Designing an antibody against the DNA translocase FtsK

A lone phenylalanine, set in a helix among glutamates, was the most distinctive residue of the site studied here. The site belonged to FtsK from Sphingomonadaceae, and the binder was an antibody Fv.

Target sequence: MSEKGTHCCSWSAEEEWLALKSIAKRLLKNAVSEKKAWKRKVESLKTILSLCDKMASADGTDAPEKIDGALYEQAFELVCAHQNASIAWLHRRLRVSYRTATQLIEELEKHNVVGPPNHVGFRDVLRDPLGRRI

Starting antibody: VH: EVQLVESGGGLVQPGRSLTLSCGASGFNFSMYPMHWVRQAPGKGLEWVSGIDGDGSKTGYADSVKGRFIISRDNAKNSLYLHMRSLTAEDTALYYCAKESLYNPGGGRVLYYWGQGTLVTVSS VL: QSVLTQPPSVSAAPGQKVAISCSGSTSNIGKNGVSWYQQFPGTAPKLLLYDNDNRPSGIPDRFSGSKSGTSATLGITGLQTGDEAVYFCSTGEGSSLQVLFGGGTKLTVL

The predicted pose of the binder on its target:
Amino acid sequence: MSEKGTHCCSWSAEEEWLALKSIAKRLLKNAVSEKKAWKRKVESLKTILSLCDKMASADGTDAPEKIDGALYEQAFELVCAHQNASIAWLHRRLRVSYRTATQLIEELEKHNVVGPPNHVGFRDVLRDPLGRRI
Amino acid sequence: EVQLVESGGGLVQPGRSLTLSCGASGFNFSMYPMHWVRQAPGKGLEWVSGIDGDGSKTGYADSVKGRFIISRDNAKNSLYLHMRSLTAEDTALYYCAKESLYNPGGGRVLYYWGQGTLVTVSS
Amino acid sequence: QSVLTQPPSVSAAPGQKVAISCSGSTSNIGKNGVSWYQQFPGTAPKLLLYDNDNRPSGIPDRFSGSKSGTSATLGITGLQTGDEAVYFCSTGEGSSLQVLFGGGTKLTVL
């Protein structure tokens, strides 16, 4: 498959780049365990991972997006009304990237709207469905 | 879409009373602090009063304290300003403003404003 | 209560840049983030920046802000004639419900 620098990616979503990065990391781990036979493949995967990082950051797509106050408020209302602090749920409900949903949940934690994640990643909602402090 | 619509302004004589209303839509009204801000003709912005989401805490500018009462009816998505003992210095365009919940720096952020209702106090 | 101090006016040519200052005290700008509002004649103020340098959706990146100590600055680059407006800085006073405003700065684009 022929690749050009401006079109090496699908261009569909930031999340596809992050998924590729995760796959490359897992493959790198396996290749290191077979060091002699897989050394050439490890270097290839490191190169791919580096390119994914560069392509994702070309216009700030790799950097955390600044949270818009209006978007934070939408997240606040949804989390309180549904009593659900799941990043995956919020990402789908707001139609934002998983990274943006993660940032929103982390901002809600900073403002004591949700609790920190427990040992399985679950977070308590610290407000009632109307947004009042419990 | 967030909308704030003020009403109740008009021409009144000094010493009289007037109640302003602000109808809110497009957001969960009860979650947000609300404010009245006024602007005299040709002048700057002056904060008048604020009220928190459940109405339990209020604040007033010194120039209106004891004369003005802010209130809200969350069931009606409405904000009110009851003004008593009006003087010519109260002549202004009165704005209703919605405070943002996202204020990481601790400031008060008035994200959305209505178009204002004009109060003219003149004999 | 503290009054936030702004210059009454600034001017520059189209395509140029300007800075609008806002000076306060330790109890307001020193403790709280600064917001900036743009107001055209006959219209309500519009939030331009909040928490010093955050742009709401729809505000172009030629509007920027900063805070240092008890002072804040609104920067506007690539000036357009449509930027002629009054610009107000704003912040809180301690942890109260009070909202402070500067006196406003009229920007003229020559």

Residues were numbered sequentially along each chain, not by an antibody scheme. All structures and binding outcomes were computed predictions, and none was measured.

Step 1. Heavy-chain Y32M, in CDR-H1, was paired with light-chain Y50R, in the framework. Neither tyrosine had assignable contacts, because the starting antibody could not be placed reliably on the target. With these mutations, the binder was predicted to grip the target worse. Its position also remained uncertain, leaving no structural explanation, and both were discarded.

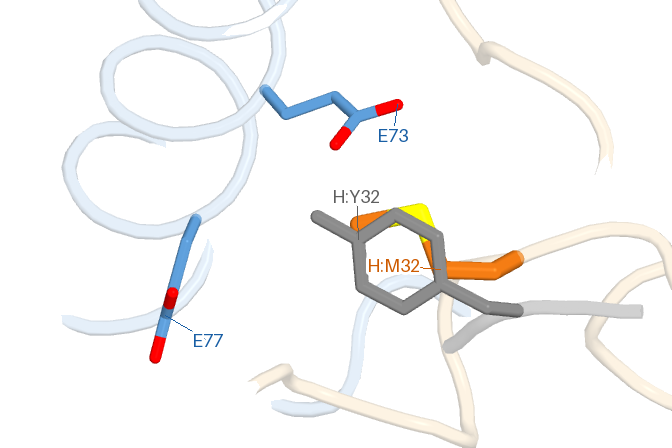
Heavy-chain Y32M is shown with target Glu73 and Glu77, with the old side chain gray, the new one orange and target residues blue. The close-ups each come from a single predicted structure, whose polar contacts are dashed; the text follows the consensus of the predictions, so the two can differ.

Step 2. Heavy-chain Y111R, in CDR-H3, and light-chain Y50F replaced two tyrosines whose contacts were likewise unknown. Put simply, the pair made the binder stick more tightly in the prediction, and both were kept. A defined interface emerged: heavy-chain Arg111 lay against target Gly69 and formed a salt bridge with Glu73, while light-chain Phe50 grazed Gly69. A positive charge plausibly suited this acidic helix, although neither mutation was tested alone.

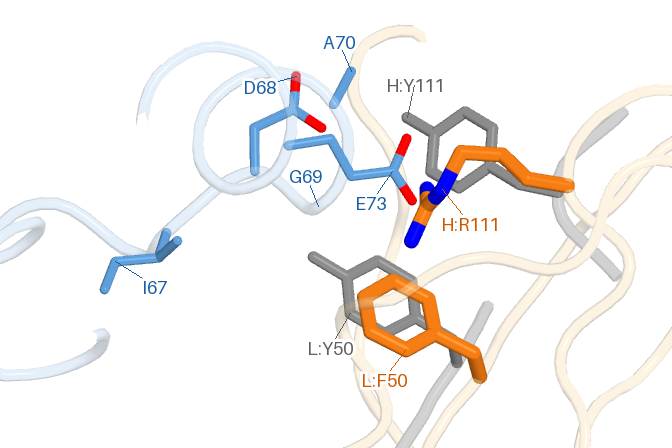
Heavy-chain Y111R and light-chain Y50F are shown with target Ile67, Asp68, Gly69, Ala70 and Glu73.

Step 3. Heavy-chain L101I altered a CDR-H3 leucine that rested on target Phe76 and made a backbone hydrogen bond to Glu73. Light-chain N54G removed a CDR-L2 asparagine lying against target Lys66. The variant was the stronger predicted binder and became the best design so far. The isoleucine kept the bond and contacted target Tyr72, Glu73 and Phe76. The glycine scarcely met Lys66, but light-chain Asp51 gained a salt bridge to it, while heavy-chain Tyr102 left target His111. Broader packing or the new charge pair could have accounted for the gain.

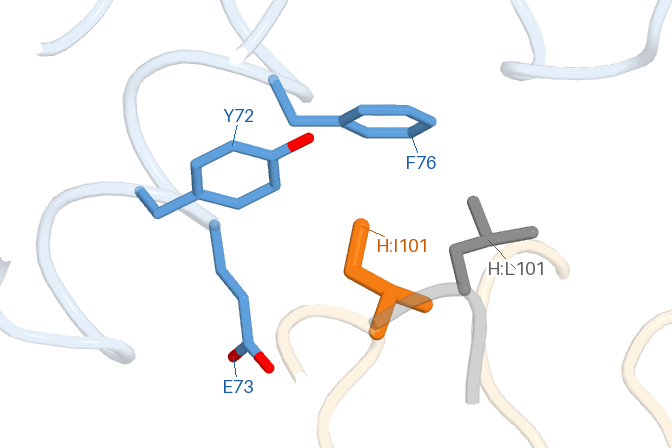
Heavy-chain L101I is shown with target Tyr72, Glu73 and Phe76.

Step 4. Heavy-chain Y102F was combined with light-chain D51Q. The CDR-H3 tyrosine had lain against target Ile67, Gly69, Tyr72 and Glu107, hydrogen-bonding to the last; the aspartate had held target Lys66 through packing, a backbone hydrogen bond and the salt bridge. The substitutions greatly reduced predicted affinity and were dropped. Phenylalanine preserved the packing but had no hydroxyl for Glu107, and the neutral glutamine made no lasting contact. Either polar loss may have been costly.

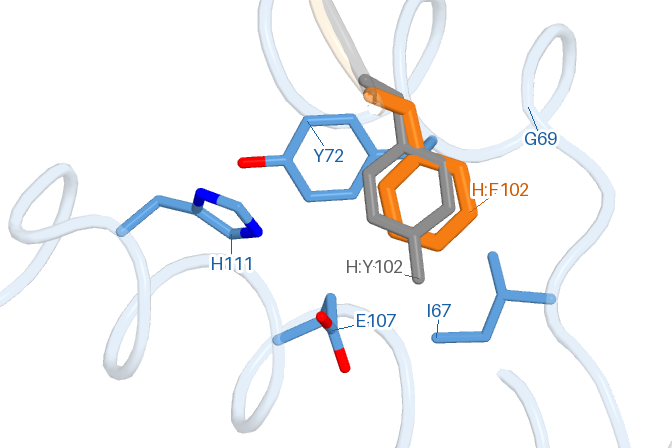
Heavy-chain Y102F is shown with target Ile67, Gly69, Tyr72, Glu107 and His111.

Step 5. Heavy-chain N28S changed a CDR-H1 residue that touched target Glu77 and bonded to it through the backbone, and heavy-chain N103P changed a CDR-H3 residue with no stable contact. Of the two designs, the better predicted binder was the variant, which was carried forward. Serine added a second hydrogen bond to Glu77. The proline only brushed target His111, but heavy-chain Tyr102 and Pro104 now settled against that histidine. The extra bond and a stiffer loop were both plausible causes.

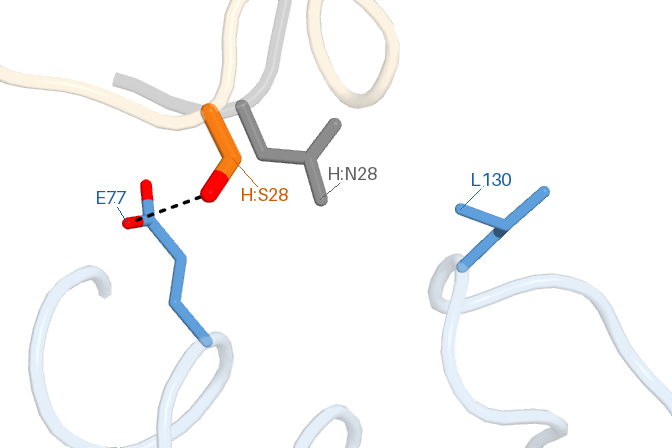
Heavy-chain N28S is shown with target Glu77 and Leu130.

Step 6. Heavy-chain S100E replaced a serine hydrogen-bonded to target Glu73, and heavy-chain Y102R replaced the tyrosine spanning target Ile67, Gly69, Tyr72, Glu107 and His111. Relative to the best design so far, these made a far poorer predicted binder and were rejected. No reliable binding mode remained. The new glutamate may have repelled Glu73, and arginine probably could not reproduce the packing of a flat ring.

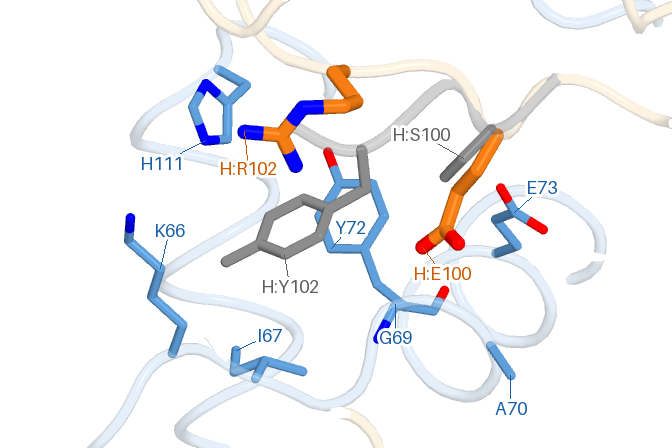
Heavy-chain Y102R and S100E are overlaid on the earlier design's pose, with target Lys66, Ile67, Gly69, Ala70, Tyr72, Glu73 and His111.

Step 7. Heavy-chain R111T and light-chain D51L changed the salt-bridge partners of target Glu73 and Lys66, respectively; the arginine had also covered target Gly69 and Ala70. With these mutations, the modelled grip was much worse, and neither was retained. Neither new residue held a contact. Heavy-chain Tyr102 also left target His111, and light-chain Arg55 lost its salt bridge to target Glu65. The loss of three charge pairs was the likely cause.

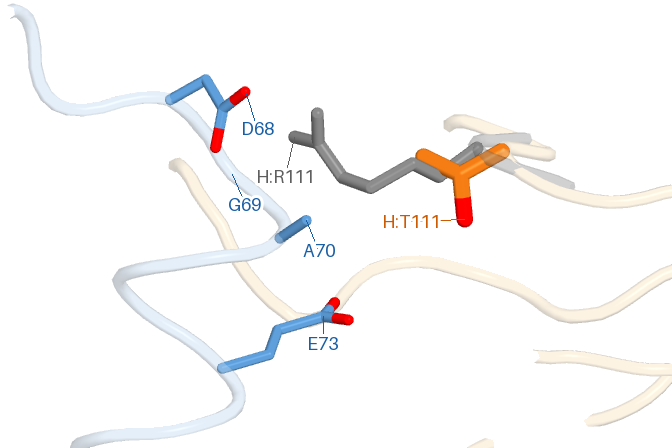
Heavy-chain R111T is shown with target Asp68, Gly69, Ala70 and Glu73.

Step 8. Heavy-chain R111Y and light-chain F50Y restored the original tyrosines, replacing the arginine paired with target Glu73 and a phenylalanine that skimmed target Lys66, Ile67 and Gly69. The reversal was predicted to make the binder stick far less tightly, and it was set aside. Heavy-chain Tyr111 still covered target Gly69 and Ala70 and hydrogen-bonded to Asp68, while light-chain Tyr50 bonded to the backbone of Ile67 and Gly69. These bonds apparently could not offset losing the salt bridges to Glu73 and, from light-chain Arg55, to Glu65, along with the backbone bond between light-chain Asp51 and Lys66.

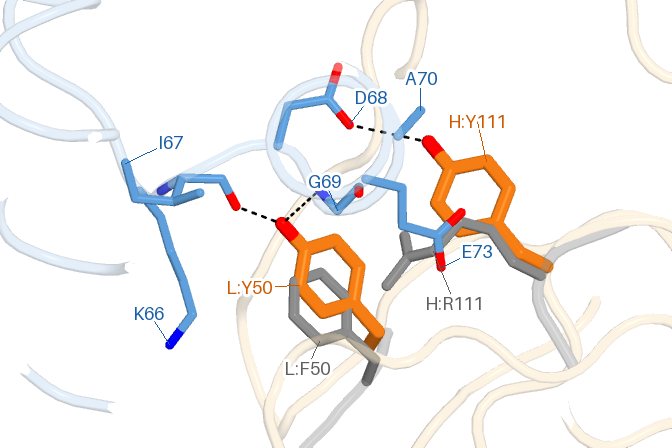
Heavy-chain R111Y and light-chain F50Y are shown with target Lys66, Ile67, Asp68, Gly69, Ala70 and Glu73.

Step 9. Heavy-chain Y102F removed the hydroxyl bonded to target Glu107, and heavy-chain P104N replaced the proline resting on target His111. Built from the best design so far, this variant was much the weaker predicted binder and was not kept. It could not be placed with confidence. Together with step 4, this suggested a role for the hydroxyl, though a more flexible loop might also have been responsible.

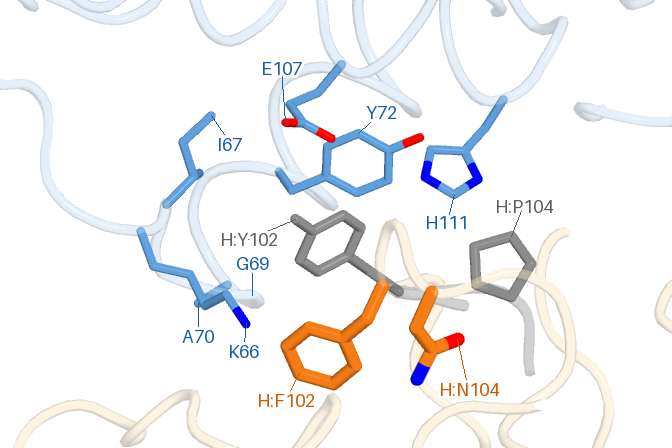
Heavy-chain Y102F and P104N are shown with target Lys66, Ile67, Gly69, Ala70, Tyr72, Glu107 and His111.

Step 10. Heavy-chain F27H and Y32I both lay in CDR-H1. The phenylalanine had only grazed target Glu77, whereas the tyrosine had lain across Glu73 and Glu77 and hydrogen-bonded to the latter. The substitutions sharply reduced computed affinity and were discarded. The binding mode became uncertain. Isoleucine, like methionine in step 1, lacked the tyrosine's ring and hydroxyl, and histidine may have unsettled the loop.

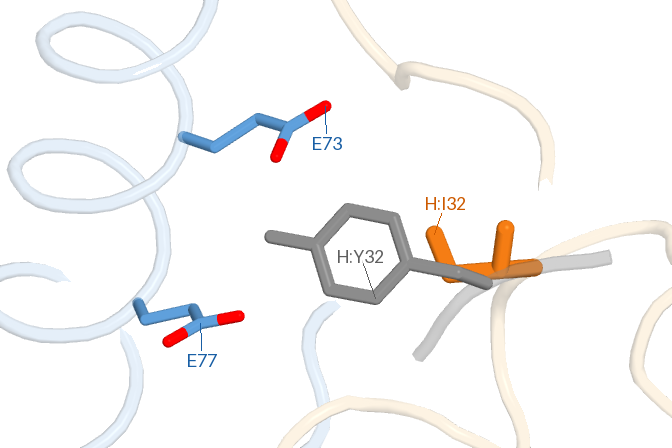
Heavy-chain Y32I is shown with target Glu73 and Glu77.

Step 11. Heavy-chain Y102L and P104A placed aliphatic residues where the tyrosine had bonded to target Glu107 and both old residues had met His111. Of the two designs, the best so far was by a wide margin the better predicted binder, and it stood. The variant had no dependable placement. Hydrophobicity alone seemed insufficient at heavy-chain position 102, although the loss of the proline again confounded that reading.

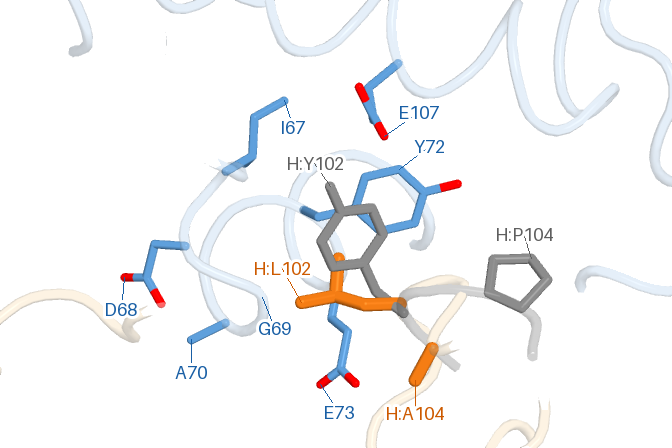
Heavy-chain Y102L and P104A are overlaid on the earlier design's pose, with target Ile67, Asp68, Gly69, Ala70, Tyr72, Glu73 and Glu107.

Step 12. Heavy-chain P104S and R111T replaced the proline on target His111 and the arginine on target Gly69, Ala70 and Glu73. Relative to the best design so far, they gave a much poorer binder in the model and were dropped. Neither new residue engaged the target steadily. Heavy-chain Tyr102 left His111, light-chain Asp51 lost its backbone bond to Lys66, and light-chain Arg55 parted from Glu65. That last salt bridge had vanished with every replacement of heavy-chain Arg111, suggesting that this arginine helped position the whole Fv.

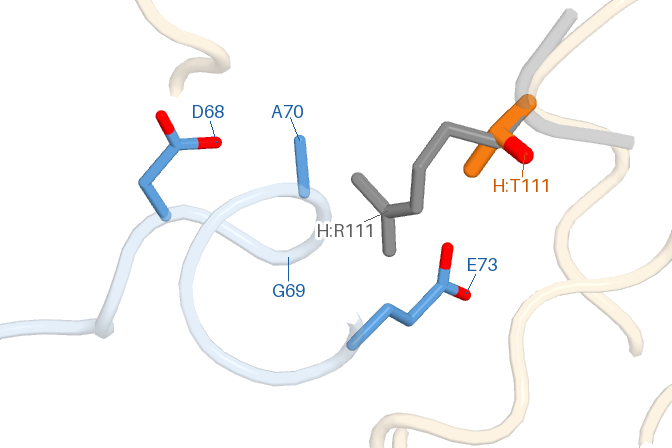
Heavy-chain R111T is shown with target Asp68, Gly69, Ala70 and Glu73.

Step 13. Light-chain F50H and S57T altered two marginal contacts, the phenylalanine's with target Lys66, Ile67 and Gly69 and the CDR-L2 serine's with target Asp68. With these mutations, the binder was expected to grip the target worse, and they were not adopted. Threonine gained a hydrogen bond to Asp68, but histidine made no stable contact. The bridge from heavy-chain Arg111 to target Glu73 disappeared, as did the heavy-chain Tyr102 contact with His111 and the light-chain Asp51 backbone bond to Lys66. As in step 8, a new bond to Asp68 seemed inadequate compensation.

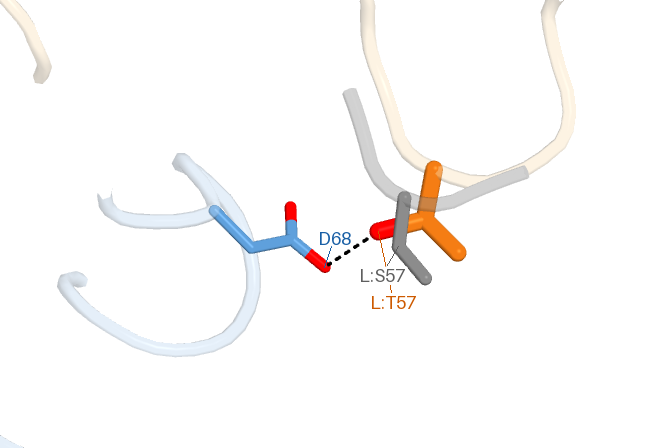
Light-chain S57T is shown with target Asp68.

Step 14. Heavy-chain S30I, in CDR-H1, and V109T, in CDR-H3, changed two residues with no stable target contact. The pair was predicted to make the binder stick more tightly, and both were kept. Isoleucine reached target Leu130, whereas threonine stayed uninvolved and heavy-chain Tyr102 left target His111. The new hydrophobic contact was the likeliest explanation, though an indirect effect of the threonine could not be excluded.

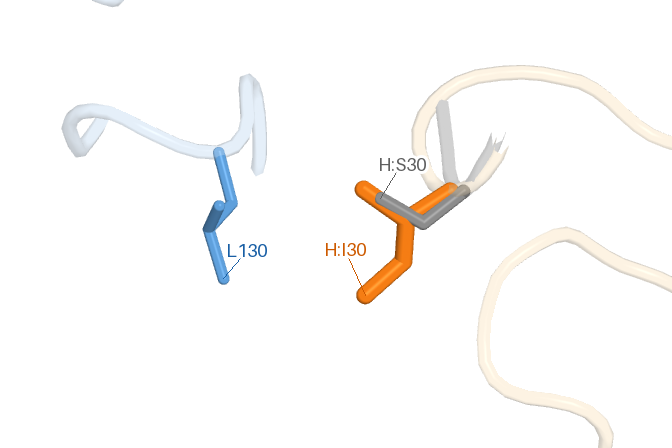
Heavy-chain S30I is shown with target Leu130.

Step 15. Heavy-chain M31I changed a CDR-H1 methionine lying against target Phe76, Glu77 and Leu130, and heavy-chain I101K changed the isoleucine on target Glu73 and Phe76. This variant was a far weaker predicted binder and was rejected. Heavy-chain Ile31 kept all three neighbours, but Lys101 retained only the backbone bond to Glu73 and formed no salt bridge. Losing nonpolar cover over Phe76 probably mattered, showing that positive charge need not help everywhere on an acidic surface.

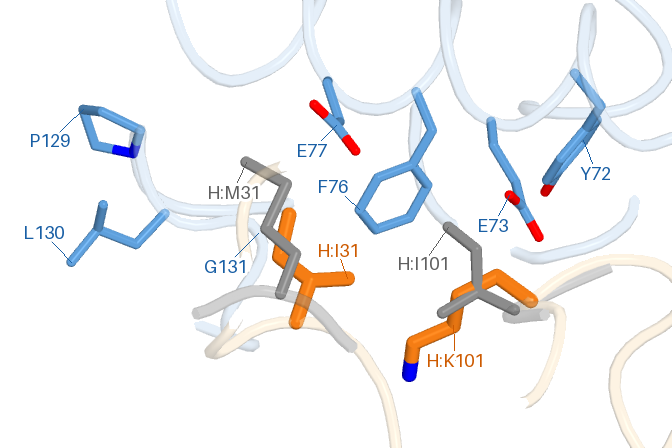
Heavy-chain M31I and I101K are shown with target Tyr72, Glu73, Phe76, Glu77, Pro129, Leu130 and Gly131.

Step 16. Heavy-chain F27D and M31N replaced the phenylalanine grazing target Glu77 and the methionine on target Phe76, Glu77 and Leu130. The substitutions greatly reduced predicted affinity and were discarded. Aspartate made no lasting contact, while asparagine touched target Phe76 and Gly131 and bonded to the Leu130 backbone. Heavy-chain Ile30 shifted from Leu130 to Arg132, heavy-chain Ser28 lost its backbone bond to Glu77, and heavy-chain Tyr32 no longer lay against that glutamate. CDR-H1 appeared to have slipped, a cost not repaid by new contacts from heavy-chain Ile101 to target Tyr72 and heavy-chain Tyr112 to Glu73.

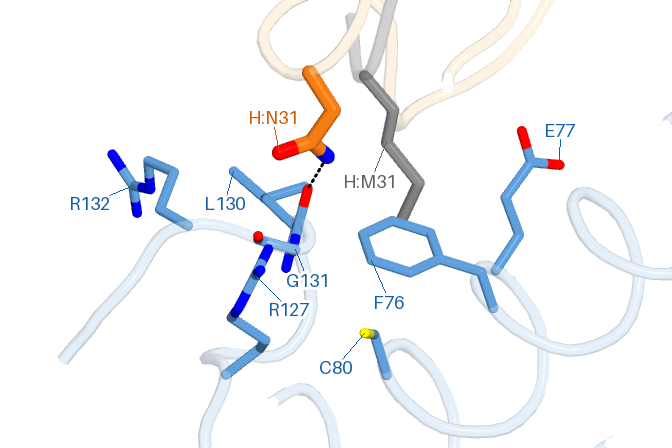
Heavy-chain M31N is shown with target Phe76, Glu77, Cys80, Arg127, Leu130, Gly131 and Arg132.

The best design overall came from step 14. It carried heavy-chain N28S, S30I, L101I, N103P, V109T and Y111R with light-chain Y50F and N54G, and was predicted to bind far better than the start, through a confidently modelled interface.

Final antibody: VH: EVQLVESGGGLVQPGRSLTLSCGASGFSFIMYPMHWVRQAPGKGLEWVSGIDGDGSKTGYADSVKGRFIISRDNAKNSLYLHMRSLTAEDTALYYCAKESIYPPGGGRTLRYWGQGTLVTVSS VL: QSVLTQPPSVSAAPGQKVAISCSGSTSNIGKNGVSWYQQFPGTAPKLLLFDNDGRPSGIPDRFSGSKSGTSATLGITGLQTGDEAVYFCSTGEGSSLQVLFGGGTKLTVL

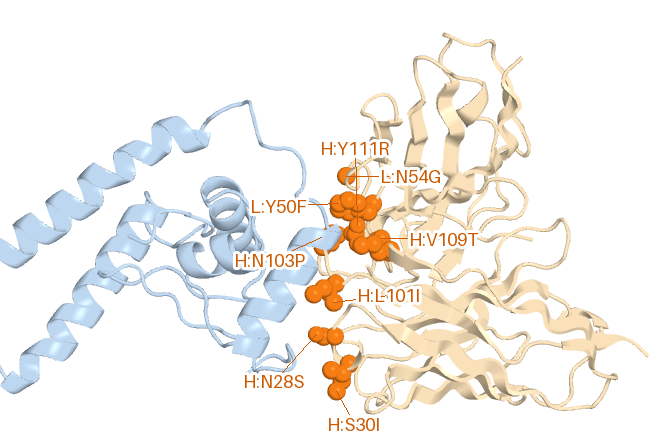
The final complex is shown with the target pale blue, the binder pale orange and the side chains that differ from the start as orange spheres.

Because mutations came in pairs, individual preferences remained inferences. The predictions favored positive and hydrogen-bonding partners for the target's acidic helix: heavy-chain Arg111, Lys98 and Ser100 at Glu73, and heavy-chain Ser28 and Tyr32 at Glu77. Target Phe76 and Leu130 were best met by nonpolar side chains, heavy-chain Ile101, Met31 and Ile30. Heavy-chain position 102 favored tyrosine, with its ring on target Ile67, Gly69 and Tyr72 and its hydroxyl at Glu107, while heavy-chain Pro104 rested on His111. The light chain matched the target's loop charge for charge, with Asp51 and Asp53 at Lys66 and Arg55 at Glu65, and phenylalanine was preferred at light-chain position 50.

The predictions disfavored designs that gave up the salt bridges, the two contacting tyrosines or heavy-chain Pro104, placed an acid beside target Glu73, or brought polar side chains onto Phe76. New hydrogen bonds at the margin, such as those to target Asp68, did not make up for disturbing the central contacts.